# Antibody Fv design against a Palleronia SGNH hydrolase-type esterase domain-containing protein

Target sequence: MPHILIFGDSNTHGSQPVGAALSPDTRWAGHLARELGADWRLTVDGLPGRTCVHDDPVEGAWKNGLTVLPASLQTHAPLDGVAIMLGTNDQKARFGLSGLEIAHTLRPLLQMIARLAPGARRLVICPPAVRETPLSTPIFLGAEARCADLPARMTEIAVEEGAAFFDANTAIGTDPNEGVHFGPEAHAALARALGPAFREQFA

Starting Fv, each chain numbered sequentially: VH: EVQLVESGGGLIQPGGSLRLSCAASGLKISSYLMSWVRQAPGKGLEWVSVLNVADSAYYAGSVKGRFTISRDNSKNTLYLQMNSLRAEDTAVYYCARIHYNNSMDVWGQGTTVTVSS VL: DIQMTQSPSSLSASVGDRVTITCRASQSIYVAVNWYQQKPGKAPKLLIYASRILHSGVPSRFSGSGSGTDFTLTISSLQPEDFATYYCQQYYSGRPRTFGPGTKVDIK

Predicted structure:
Amino acid sequence: MPHILIFGDSNTHGSQPVGAALSPDTRWAGHLARELGADWRLTVDGLPGRTCVHDDPVEGAWKNGLTVLPASLQTHAPLDGVAIMLGTNDQKARFGLSGLEIAHTLRPLLQMIARLAPGARRLVICPPAVRETPLSTPIFLGAEARCADLPARMTEIAVEEGAAFFDANTAIGTDPNEGVHFGPEAHAALARALGPAFREQFA
Amino acid sequence: EVQLVESGGGLIQPGGSLRLSCAASGLKISSYLMSWVRQAPGKGLEWVSVLNVADSAYYAGSVKGRFTISRDNSKNTLYLQMNSLRAEDTAVYYCARIHYNNSMDVWGQGTTVTVSS
Amino acid sequence: DIQMTQSPSSLSASVGDRVTITCRASQSIYVAVNWYQQKPGKAPKLLIYASRILHSGVPSRFSGSGSGTDFTLTISSLQPEDFATYYCQQYYSGRPRTFGPGTKVDIK
Repeated sequence: MPHILIFGDSNTHGSQPVGAALSPDTRWAGHLARELGADWRLTVDGLPGRTCVHDDPVEGAWKNGLTVLPASLQTHAPLDGVAIMLGTNDQKARFGLSGLEIAHTLRPLLQMIARLAPGARRLVICPPAVRETPLSTPIFLGAEARCADLPARMTEIAVEEGAAFFDANTAIGTDPNEGVHFGPEAHAALARALGPAFREQFA
Repeated sequence: EVQLVESGGGLIQPGGSLRLSCAASGLKISSYLMSWVRQAPGKGLEWVSVLNVADSAYYAGSVKGRFTISRDNSKNTLYLQMNSLRAEDTAVYYCARIHYNNSMDVWGQGTTVTVSS
Repeated sequence: DIQMTQSPSSLSASVGDRVTITCRASQSIYVAVNWYQQKPGKAPKLLIYASRILHSGVPSRFSGSGSGTDFTLTISSLQPEDFATYYCQQYYSGRPRTFGPGTKVDIK
């Protein structure tokens, strides 16, 4: 019975472009649990605003994924796998990061998993691209140009570290008006696309 | 084994319509970005269309407004509806799965469409 | 739309030769390039994705490199079964997945 930790941000938590966050049953990890069936256990750890490795001086130092990942790994042990979907919040203008730099910050996360959950298989999920819209631009200005190569750069790091890779952009996009999150239909579509990837990587 | 099999090609007059099918086995097309690619006789590969998992469709400029990509998840089959066919649409049409790493790693063997008077 | 060009359009080479094929994008696409091989009468086969990552089962004599606008496929020692046409493909925009015009490799 595979036990998988899903470690992510607001798009794992179920935050929406408009309105309250989706319930655990209706966000993509909930759909995915039903898609995979009762022989799978998914533990969902999505924190709105989580970055790969950066303390956020505006939203809080606890948004740093690397500093909290060890606790999550040990709290939820034993794990057969860990899936990470991070990188969206790293694109905020205040961090000034390129897609190359963001992808490189996956390495310490993947290495931490290998150290603290040494039998676990690892999957990197590249998040859907941020769109610069009037709603997203106050926070994400320049993200499209800086981070356009993020999927290819995350692929390179995943291969180097021996982790599997999934590009969410092949399944869904961010909301065209809000540019950061996605709605219920996209959550369901992402889960349908992740089903085969989870079976291939973690079964 | 993973397989894509195209069908529905044939000889058609200009202005006619034709629907291509791509039957999948060993994979669920509901889980993948799916594509049509064509190749005119003696020419290179030309991307025609993609359909993402959320059913958003995108087309090459040369076919936009005339061709429609769709799928029936219950039959595990991708379709290309081709209307207002022109001589320059003559080609072998391939169905392809786009893997979640963005590569076209599974291809069908193609079906031939000939548009001629 | 992003235009892809390939050079040369064709080449002749002997078995054992090092063969280099180039692909150029009309704008930076970073590493968002795939390479395909097509033999006459057959469907294309994936060789390389993300500019340099070798697809499973592809011989190690094939390699890819490049970032930005210029990309290279190299065959380190040409074999008789490598007689084919080679296509690059960009996927940067996510929607148009345009191919280069192809490079035909003939045996001398």

All structures and outcomes below were computational predictions rather than laboratory measurements.

## Heavy-chain CDR-H3 and light-chain CDR-L2

The first candidate combined heavy-chain Y100R with light-chain R52S/Y92K. Tyr100 had packed against target Phe165, Phe166 and Ala197 and hydrogen-bonded to Glu200 and, backbone to backbone, Asp167. Arg52 and Tyr92 only grazed target Glu160 and Ala148, respectively. When these changes were introduced, predicted binding was greatly weakened. No reliable binding pose emerged, perhaps because a charged, flexible arginine suited the phenylalanine patch poorly.

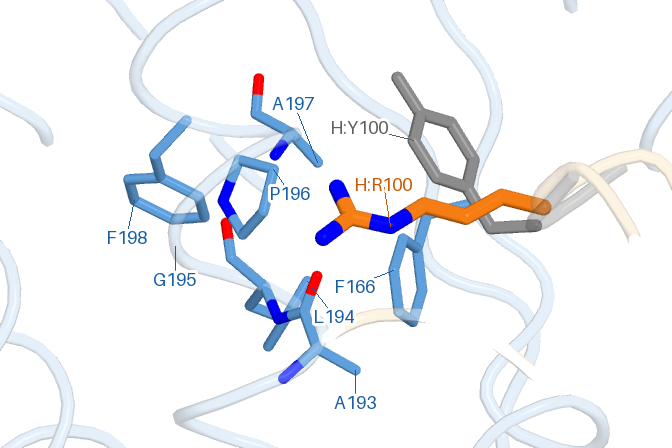
Heavy-chain Y100R overlaid on the earlier pose near target Phe166 and Ala197, with the old side chain gray, the new one orange and target residues blue. Dashes in these pictures mark polar contacts in a single prediction; the text goes by what most predictions agree on, which may be fewer bonds.

Heavy-chain S31I/Y100M again replaced Tyr100, along with Ser31, which had hydrogen-bonded to the target Arg192 backbone and packed against Pro196. The pair seemed to diminish predicted affinity sharply. The complex could not be modelled with confidence. Both replacements lacked hydroxyl groups and methionine had no ring, so greasiness alone was probably insufficient.

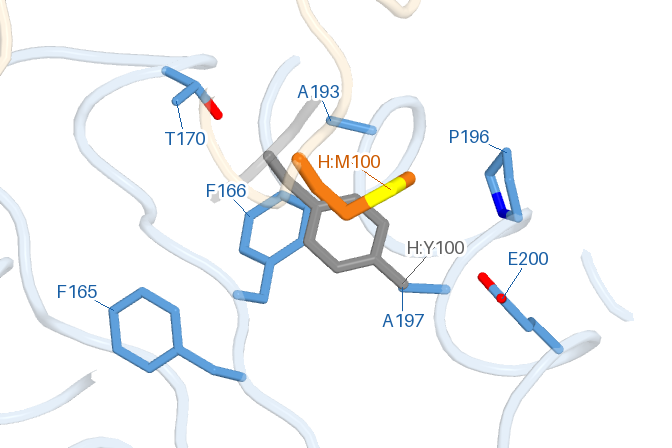
Heavy-chain Y100M beside target Phe165, Phe166, Ala197 and Glu200.

Heavy-chain K28T was tested with light-chain R52S/I53K. Lys28 had no stable contact, Arg52 brushed target Glu160, and Ile53 rested on Val159. The predicted consequence was weakened binding. Thr28 and Ser52 made no lasting contact, while Lys53 still lay against Val159. Placing a charge by that nonpolar residue, or removing arginine from an acidic neighborhood, may have been costly.

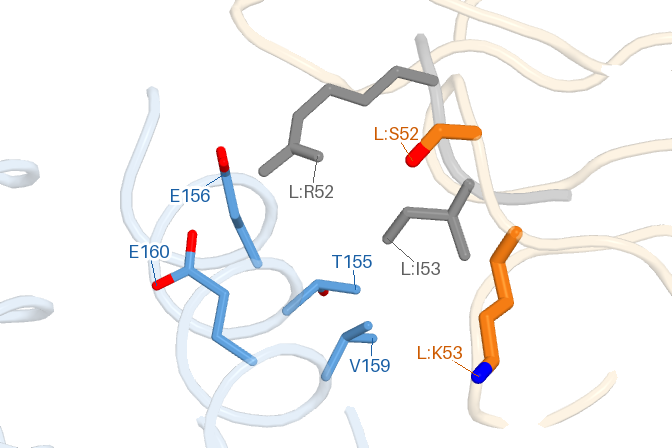
Light-chain R52S/I53K near target Glu156, Val159 and Glu160.

## Heavy-chain CDR-H2 and light-chain CDR-L1

Heavy-chain V53L/N101E was paired with light-chain A50P. Val53 had nestled against target Ala171, Ala189, Arg192 and Ala193, its backbone hydrogen-bonding to Arg192. Asn101 had no steady partner, and Ala50 skimmed target Thr155. This variant's affinity was estimated to be far below that of the working design, still the starting Fv. Its placement was uncertain. Leucine may have been too long for the alanine-lined site, though the new charge or proline could also have interfered.

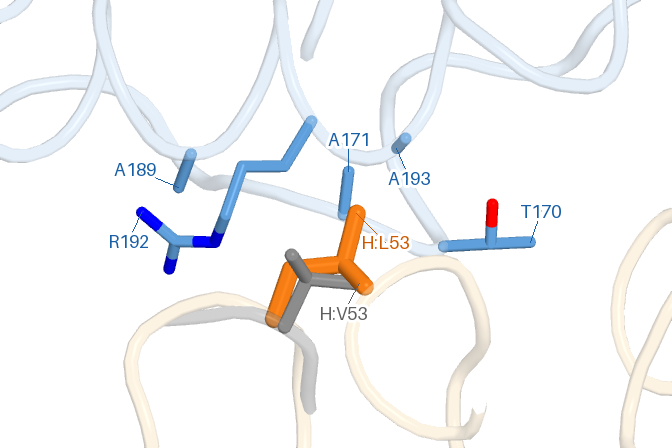
Heavy-chain V53L overlaid on the earlier pose among target Ala171, Ala189, Arg192 and Ala193.

Heavy-chain N52Q and light-chain V31I each lengthened a side chain by one carbon. Asn52 had only just reached target Thr170 and Ala171, and Val31 had lightly touched Ala152 and Glu156. When both were introduced, predicted binding improved. Gln52 hydrogen-bonded to the target backbone at Asn169 and Ile172 and packed against Ala171 and Ile172. Ile31 settled on Ala152, and light-chain Tyr30 gained hydrogen bonds to target Arg153 and Glu156. The extra reach probably closed gaps, although neither change was tested alone. This candidate became the working design.

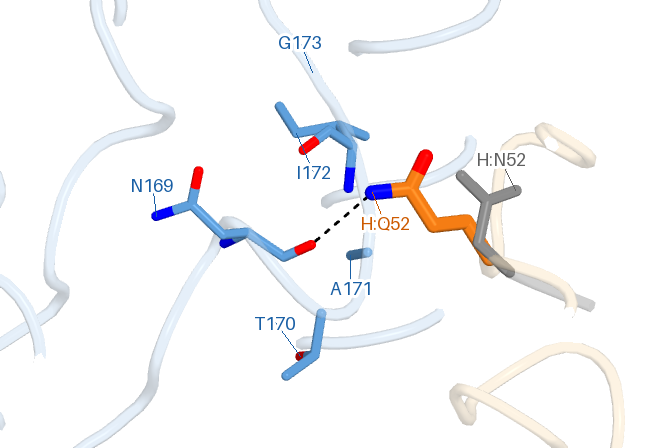
Heavy-chain N52Q beside target Asn169, Ala171 and Ile172.

## Heavy-chain CDR-H1 and light-chain CDR-L3

Heavy-chain S31Y was combined with light-chain R52Y/Y92R. Ser31 still contacted target Arg192 and Pro196, Arg52 now formed a salt bridge with Glu156, and Tyr92 lay against Ala148 and Asp149. The set seemed to leave predicted affinity intact. Tyr31 packed against Arg192 and Pro196 and hydrogen-bonded to target Glu35, while light-chain Tyr30 added packing against Glu156. Tyr52 and Arg92 made only glancing contact, and heavy-chain Ser30 lost its bond to Arg192. Gains and losses may have cancelled, and the changes were not kept.

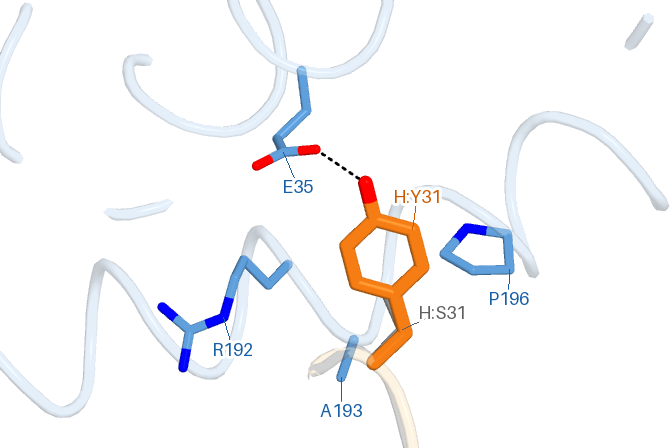
Heavy-chain S31Y with target Glu35, Arg192 and Pro196.

Heavy-chain S30Q accompanied light-chain Y92R in the next candidate. The Ser30 backbone had hydrogen-bonded to target Arg192, and Tyr92 had covered Ala148 and Asp149. The computed consequence was preserved binding. Gln30 packed against Arg192 instead, and Arg92 merely brushed Ala148, suggesting that neither original contact was essential. The working design was unchanged.

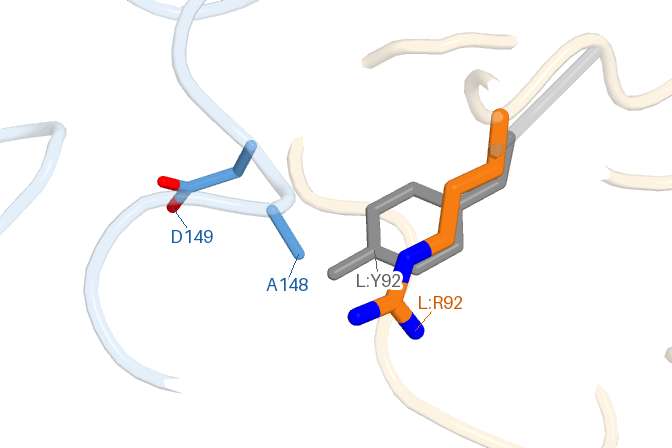
Light-chain Y92R near target Ala148 and Asp149.

## Heavy-chain CDR-H2 and the light-chain rim

Heavy-chain V53L was joined to light-chain Y30G/I31V. Val53 occupied the alanine-lined site, its backbone bonded to target Ala171 and Arg192. Tyr30 packed against target Ala152 and Arg153 and bonded to Arg153 and Glu156, while Ile31 touched Ala152. The variant's affinity was estimated to be much lower than the working design's. Leu53 kept the alanine packing but lost its backbone bonds, and heavy-chain Gln52 lost its own hydrogen bonds, as though leucine had displaced the loop. Gly30 gave up most of the tyrosine's contact. Val31 packed against Ala152 and Glu156, and light-chain Arg52 gained a salt bridge to target Glu160, apparently without compensating.

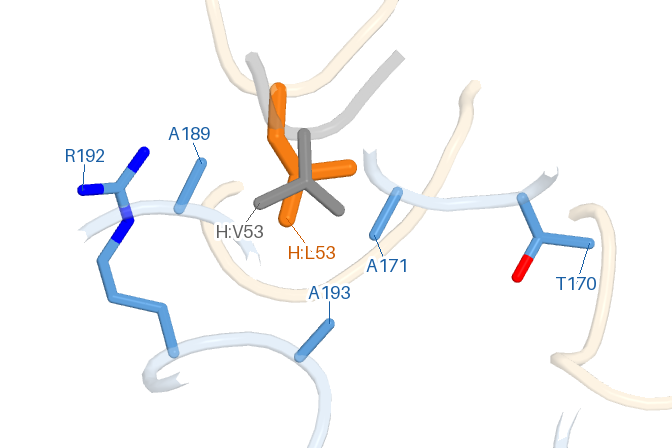
Heavy-chain V53L among target Ala171, Ala189, Arg192 and Ala193.

Heavy-chain A54V was tested with light-chain Y92V. Ala54 had packed against target Ile172 and shared a backbone hydrogen bond with Ala171; Tyr92 contacted Ala148 and Asp149. When these were introduced, predicted binding was essentially unchanged. Val54 kept the alanine's contacts and also reached target Glu185, Ala186 and Ala189. However, Val92 lost touch with the target and heavy-chain Gln52 lost its bond to Ile172, possibly offsetting the added packing. Neither change was retained.

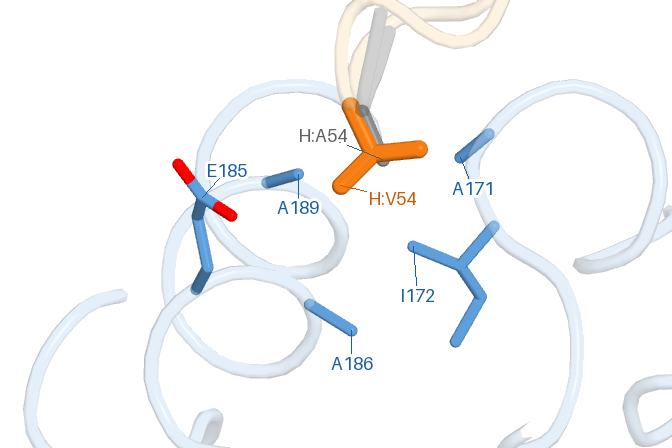
Heavy-chain A54V with target Ala171, Ile172, Glu185, Ala186 and Ala189.

## Heavy-chain CDR-H1 and CDR-H3

Heavy-chain S30I/N102G was combined with light-chain P96S. Ser30 had bonded to target Arg192 and Asn102 to Asp167, whereas Pro96 had no persistent contact. The combination seemed to diminish predicted affinity. Ile30 packed against Arg192, but Gly102 and Ser96 engaged nothing steadily. Heavy-chain Gln52 shifted from target Ala171 and Ile172 toward Thr170, while His99 and Tyr100 gained contacts with target Glu200. Losing the Asp167 bond and loosening the loops were plausible causes.

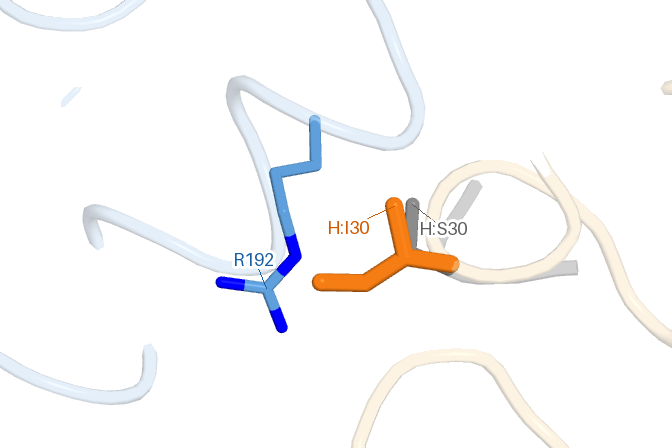
Heavy-chain S30I beside target Arg192.

Heavy-chain Y32V/V53D/N102P altered the residues that met target Pro196, the alanine-lined site and Asp167, respectively. The predicted consequence was severely weakened binding. The model found no dependable arrangement. Aspartate would have put a charge among methyl groups, proline lacked the amide that bonded to Asp167, and valine offered no ring to Pro196; any of these could have contributed.

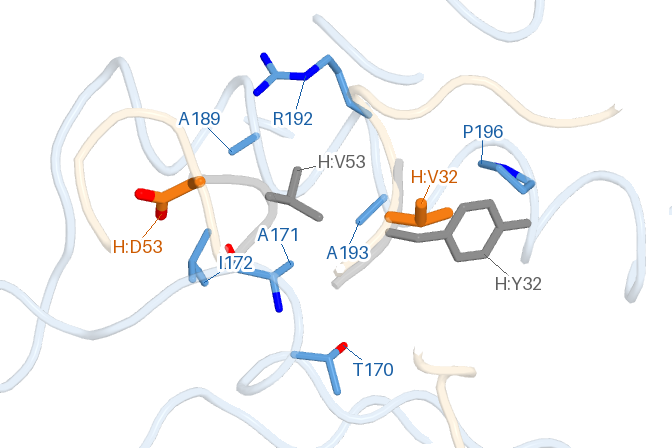
Heavy-chain Y32V/V53D overlaid on the earlier pose near target Ala171, Ala189, Ala193 and Pro196.

Heavy-chain L33R/Y100K replaced the leucine resting on target Thr170 and the tyrosine on the phenylalanine patch. This variant's affinity was estimated to be far lower than the working design's. No trustworthy pose was obtained. Long cationic side chains probably fitted these close contacts badly, despite nearby target Asp167 and Glu200.

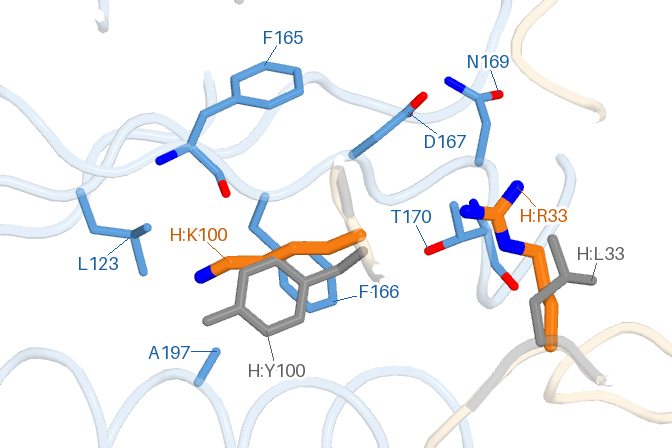
Heavy-chain L33R/Y100K overlaid on the earlier pose near target Phe165, Phe166, Asp167 and Thr170.

Heavy-chain Y32L/N102S changed the partners of target Pro196 and Asp167. When the pair was introduced, predicted binding was greatly weakened. The docking was again uncertain. Leucine may have been a poor substitute for an aromatic face against proline, or serine too short to reach Asp167.

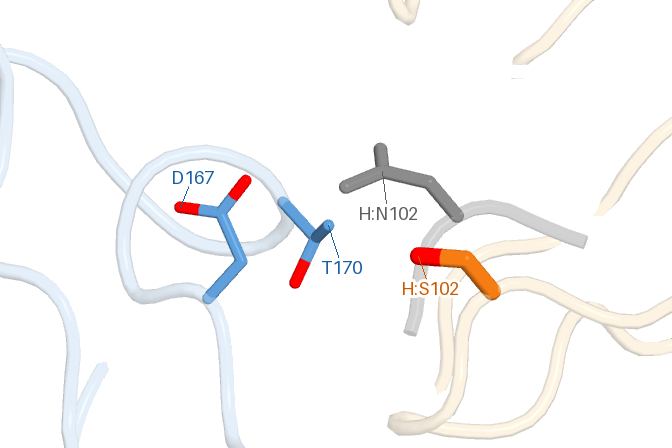
Heavy-chain N102S near target Asp167 and Thr170.

Heavy-chain S31K/Y100N replaced the serine at target Arg192 and Pro196 and the tyrosine spanning Phe165, Phe166, Ala197 and Glu200. The changes seemed to reduce predicted affinity. Lys31 formed a salt bridge with target Glu35 and packed against Arg192 and Pro196, but heavy-chain Ser30 lost its bond to Arg192. Asn100 retained only Phe166 packing and the backbone bond to Asp167. As in the other candidates altering position 100, the missing tyrosine was a likely cost.

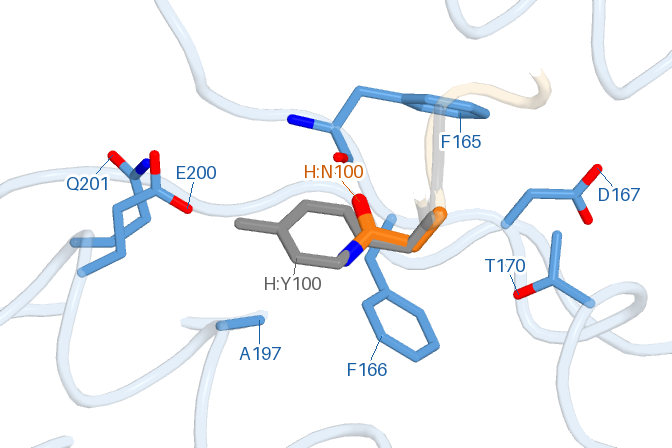
Heavy-chain Y100N with target Phe165, Phe166, Asp167, Ala197 and Glu200.

Heavy-chain L33Q/I98V was paired with light-chain R52H. Leu33 had packed against target Thr170, Ile98 had no stable contact, and Arg52 formed the salt bridge with Glu156. The predicted consequence was strengthened binding. Gln33 kept the packing and added a hydrogen bond to the Thr170 backbone, while Val98 stayed out of contact. His52 hydrogen-bonded to Glu156. Light-chain Tyr30 and Ile31 gained packing against that glutamate, though Tyr30 lost its hydrogen bonds. A neutral amide reaching the target backbone was a plausible benefit, but its effect was not isolated. All three changes entered the working design.

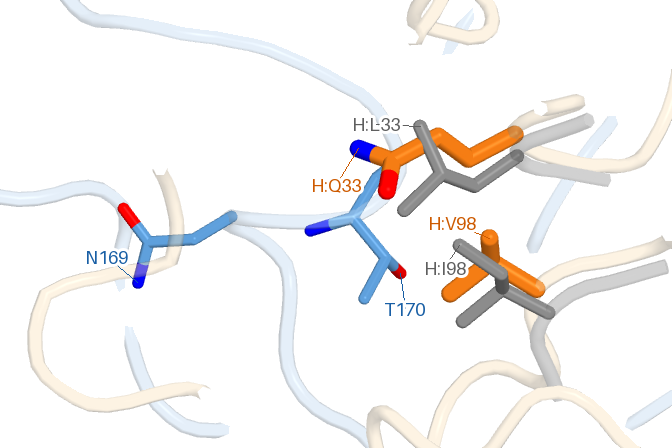
Heavy-chain L33Q/I98V, shown with target Asn169 and Thr170.

Heavy-chain S31N/Y32P changed both residues resting on target Pro196, including the serine bonded to the Arg192 backbone. The variant's affinity was estimated to be lower than the working design's. Asn31 kept the packing without the bond, Pro32 made no steady contact, and light-chain Tyr30 lost its packing against target Glu156. Reduced coverage of Pro196 was a likely reason, consistent with the other Tyr32 replacements.

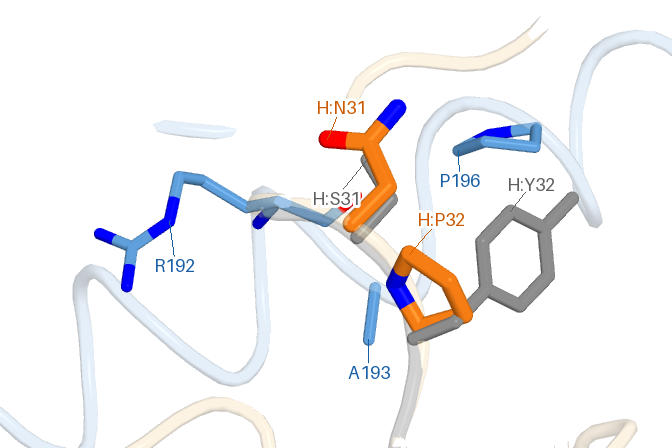
Heavy-chain S31N/Y32P near target Arg192, Ala193 and Pro196.

## The complete interface

The best design carried heavy-chain L33Q/N52Q/I98V and light-chain V31I/R52H. Its interface was confidently modelled, and its predicted binding was far better than that of the starting Fv.

Final sequence: VH: EVQLVESGGGLIQPGGSLRLSCAASGLKISSYQMSWVRQAPGKGLEWVSVLQVADSAYYAGSVKGRFTISRDNSKNTLYLQMNSLRAEDTAVYYCARVHYNNSMDVWGQGTTVTVSS VL: DIQMTQSPSSLSASVGDRVTITCRASQSIYIAVNWYQQKPGKAPKLLIYASHILHSGVPSRFSGSGSGTDFTLTISSLQPEDFATYYCQQYYSGRPRTFGPGTKVDIK

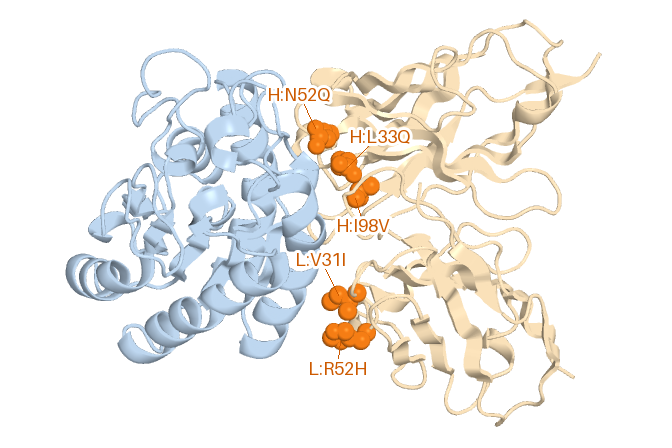
The final complex, with the target pale blue, the binder pale orange and side chains differing from the start as orange spheres.

On the heavy chain, the predictions favored Tyr100 against target Phe165, Phe166 and Glu200, Tyr32 against Pro196, compact Val53 among Ala171, Ala189 and Ala193, and Asn102 bonded to Asp167. They also favored glutamines at 33 and 52, long enough to hydrogen-bond to the target backbone between Asn169 and Ile172. On the light chain, they favored Tyr30 and Ile31 packed against the target helix bearing Ala152 and Glu156, with His52 bonded to Glu156. Heavy-chain positions 30, 31 and 54 and light-chain position 92 tolerated some substitutions.

Because changes were always tested together, individual preferences remained inferences. The predictions argued against removing the tyrosine rings at heavy-chain 32 and 100 or light-chain 30, lengthening or charging heavy-chain 53, giving up the heavy-chain 102 amide, and placing positive charges at heavy-chain 33 and 100 or light-chain 53.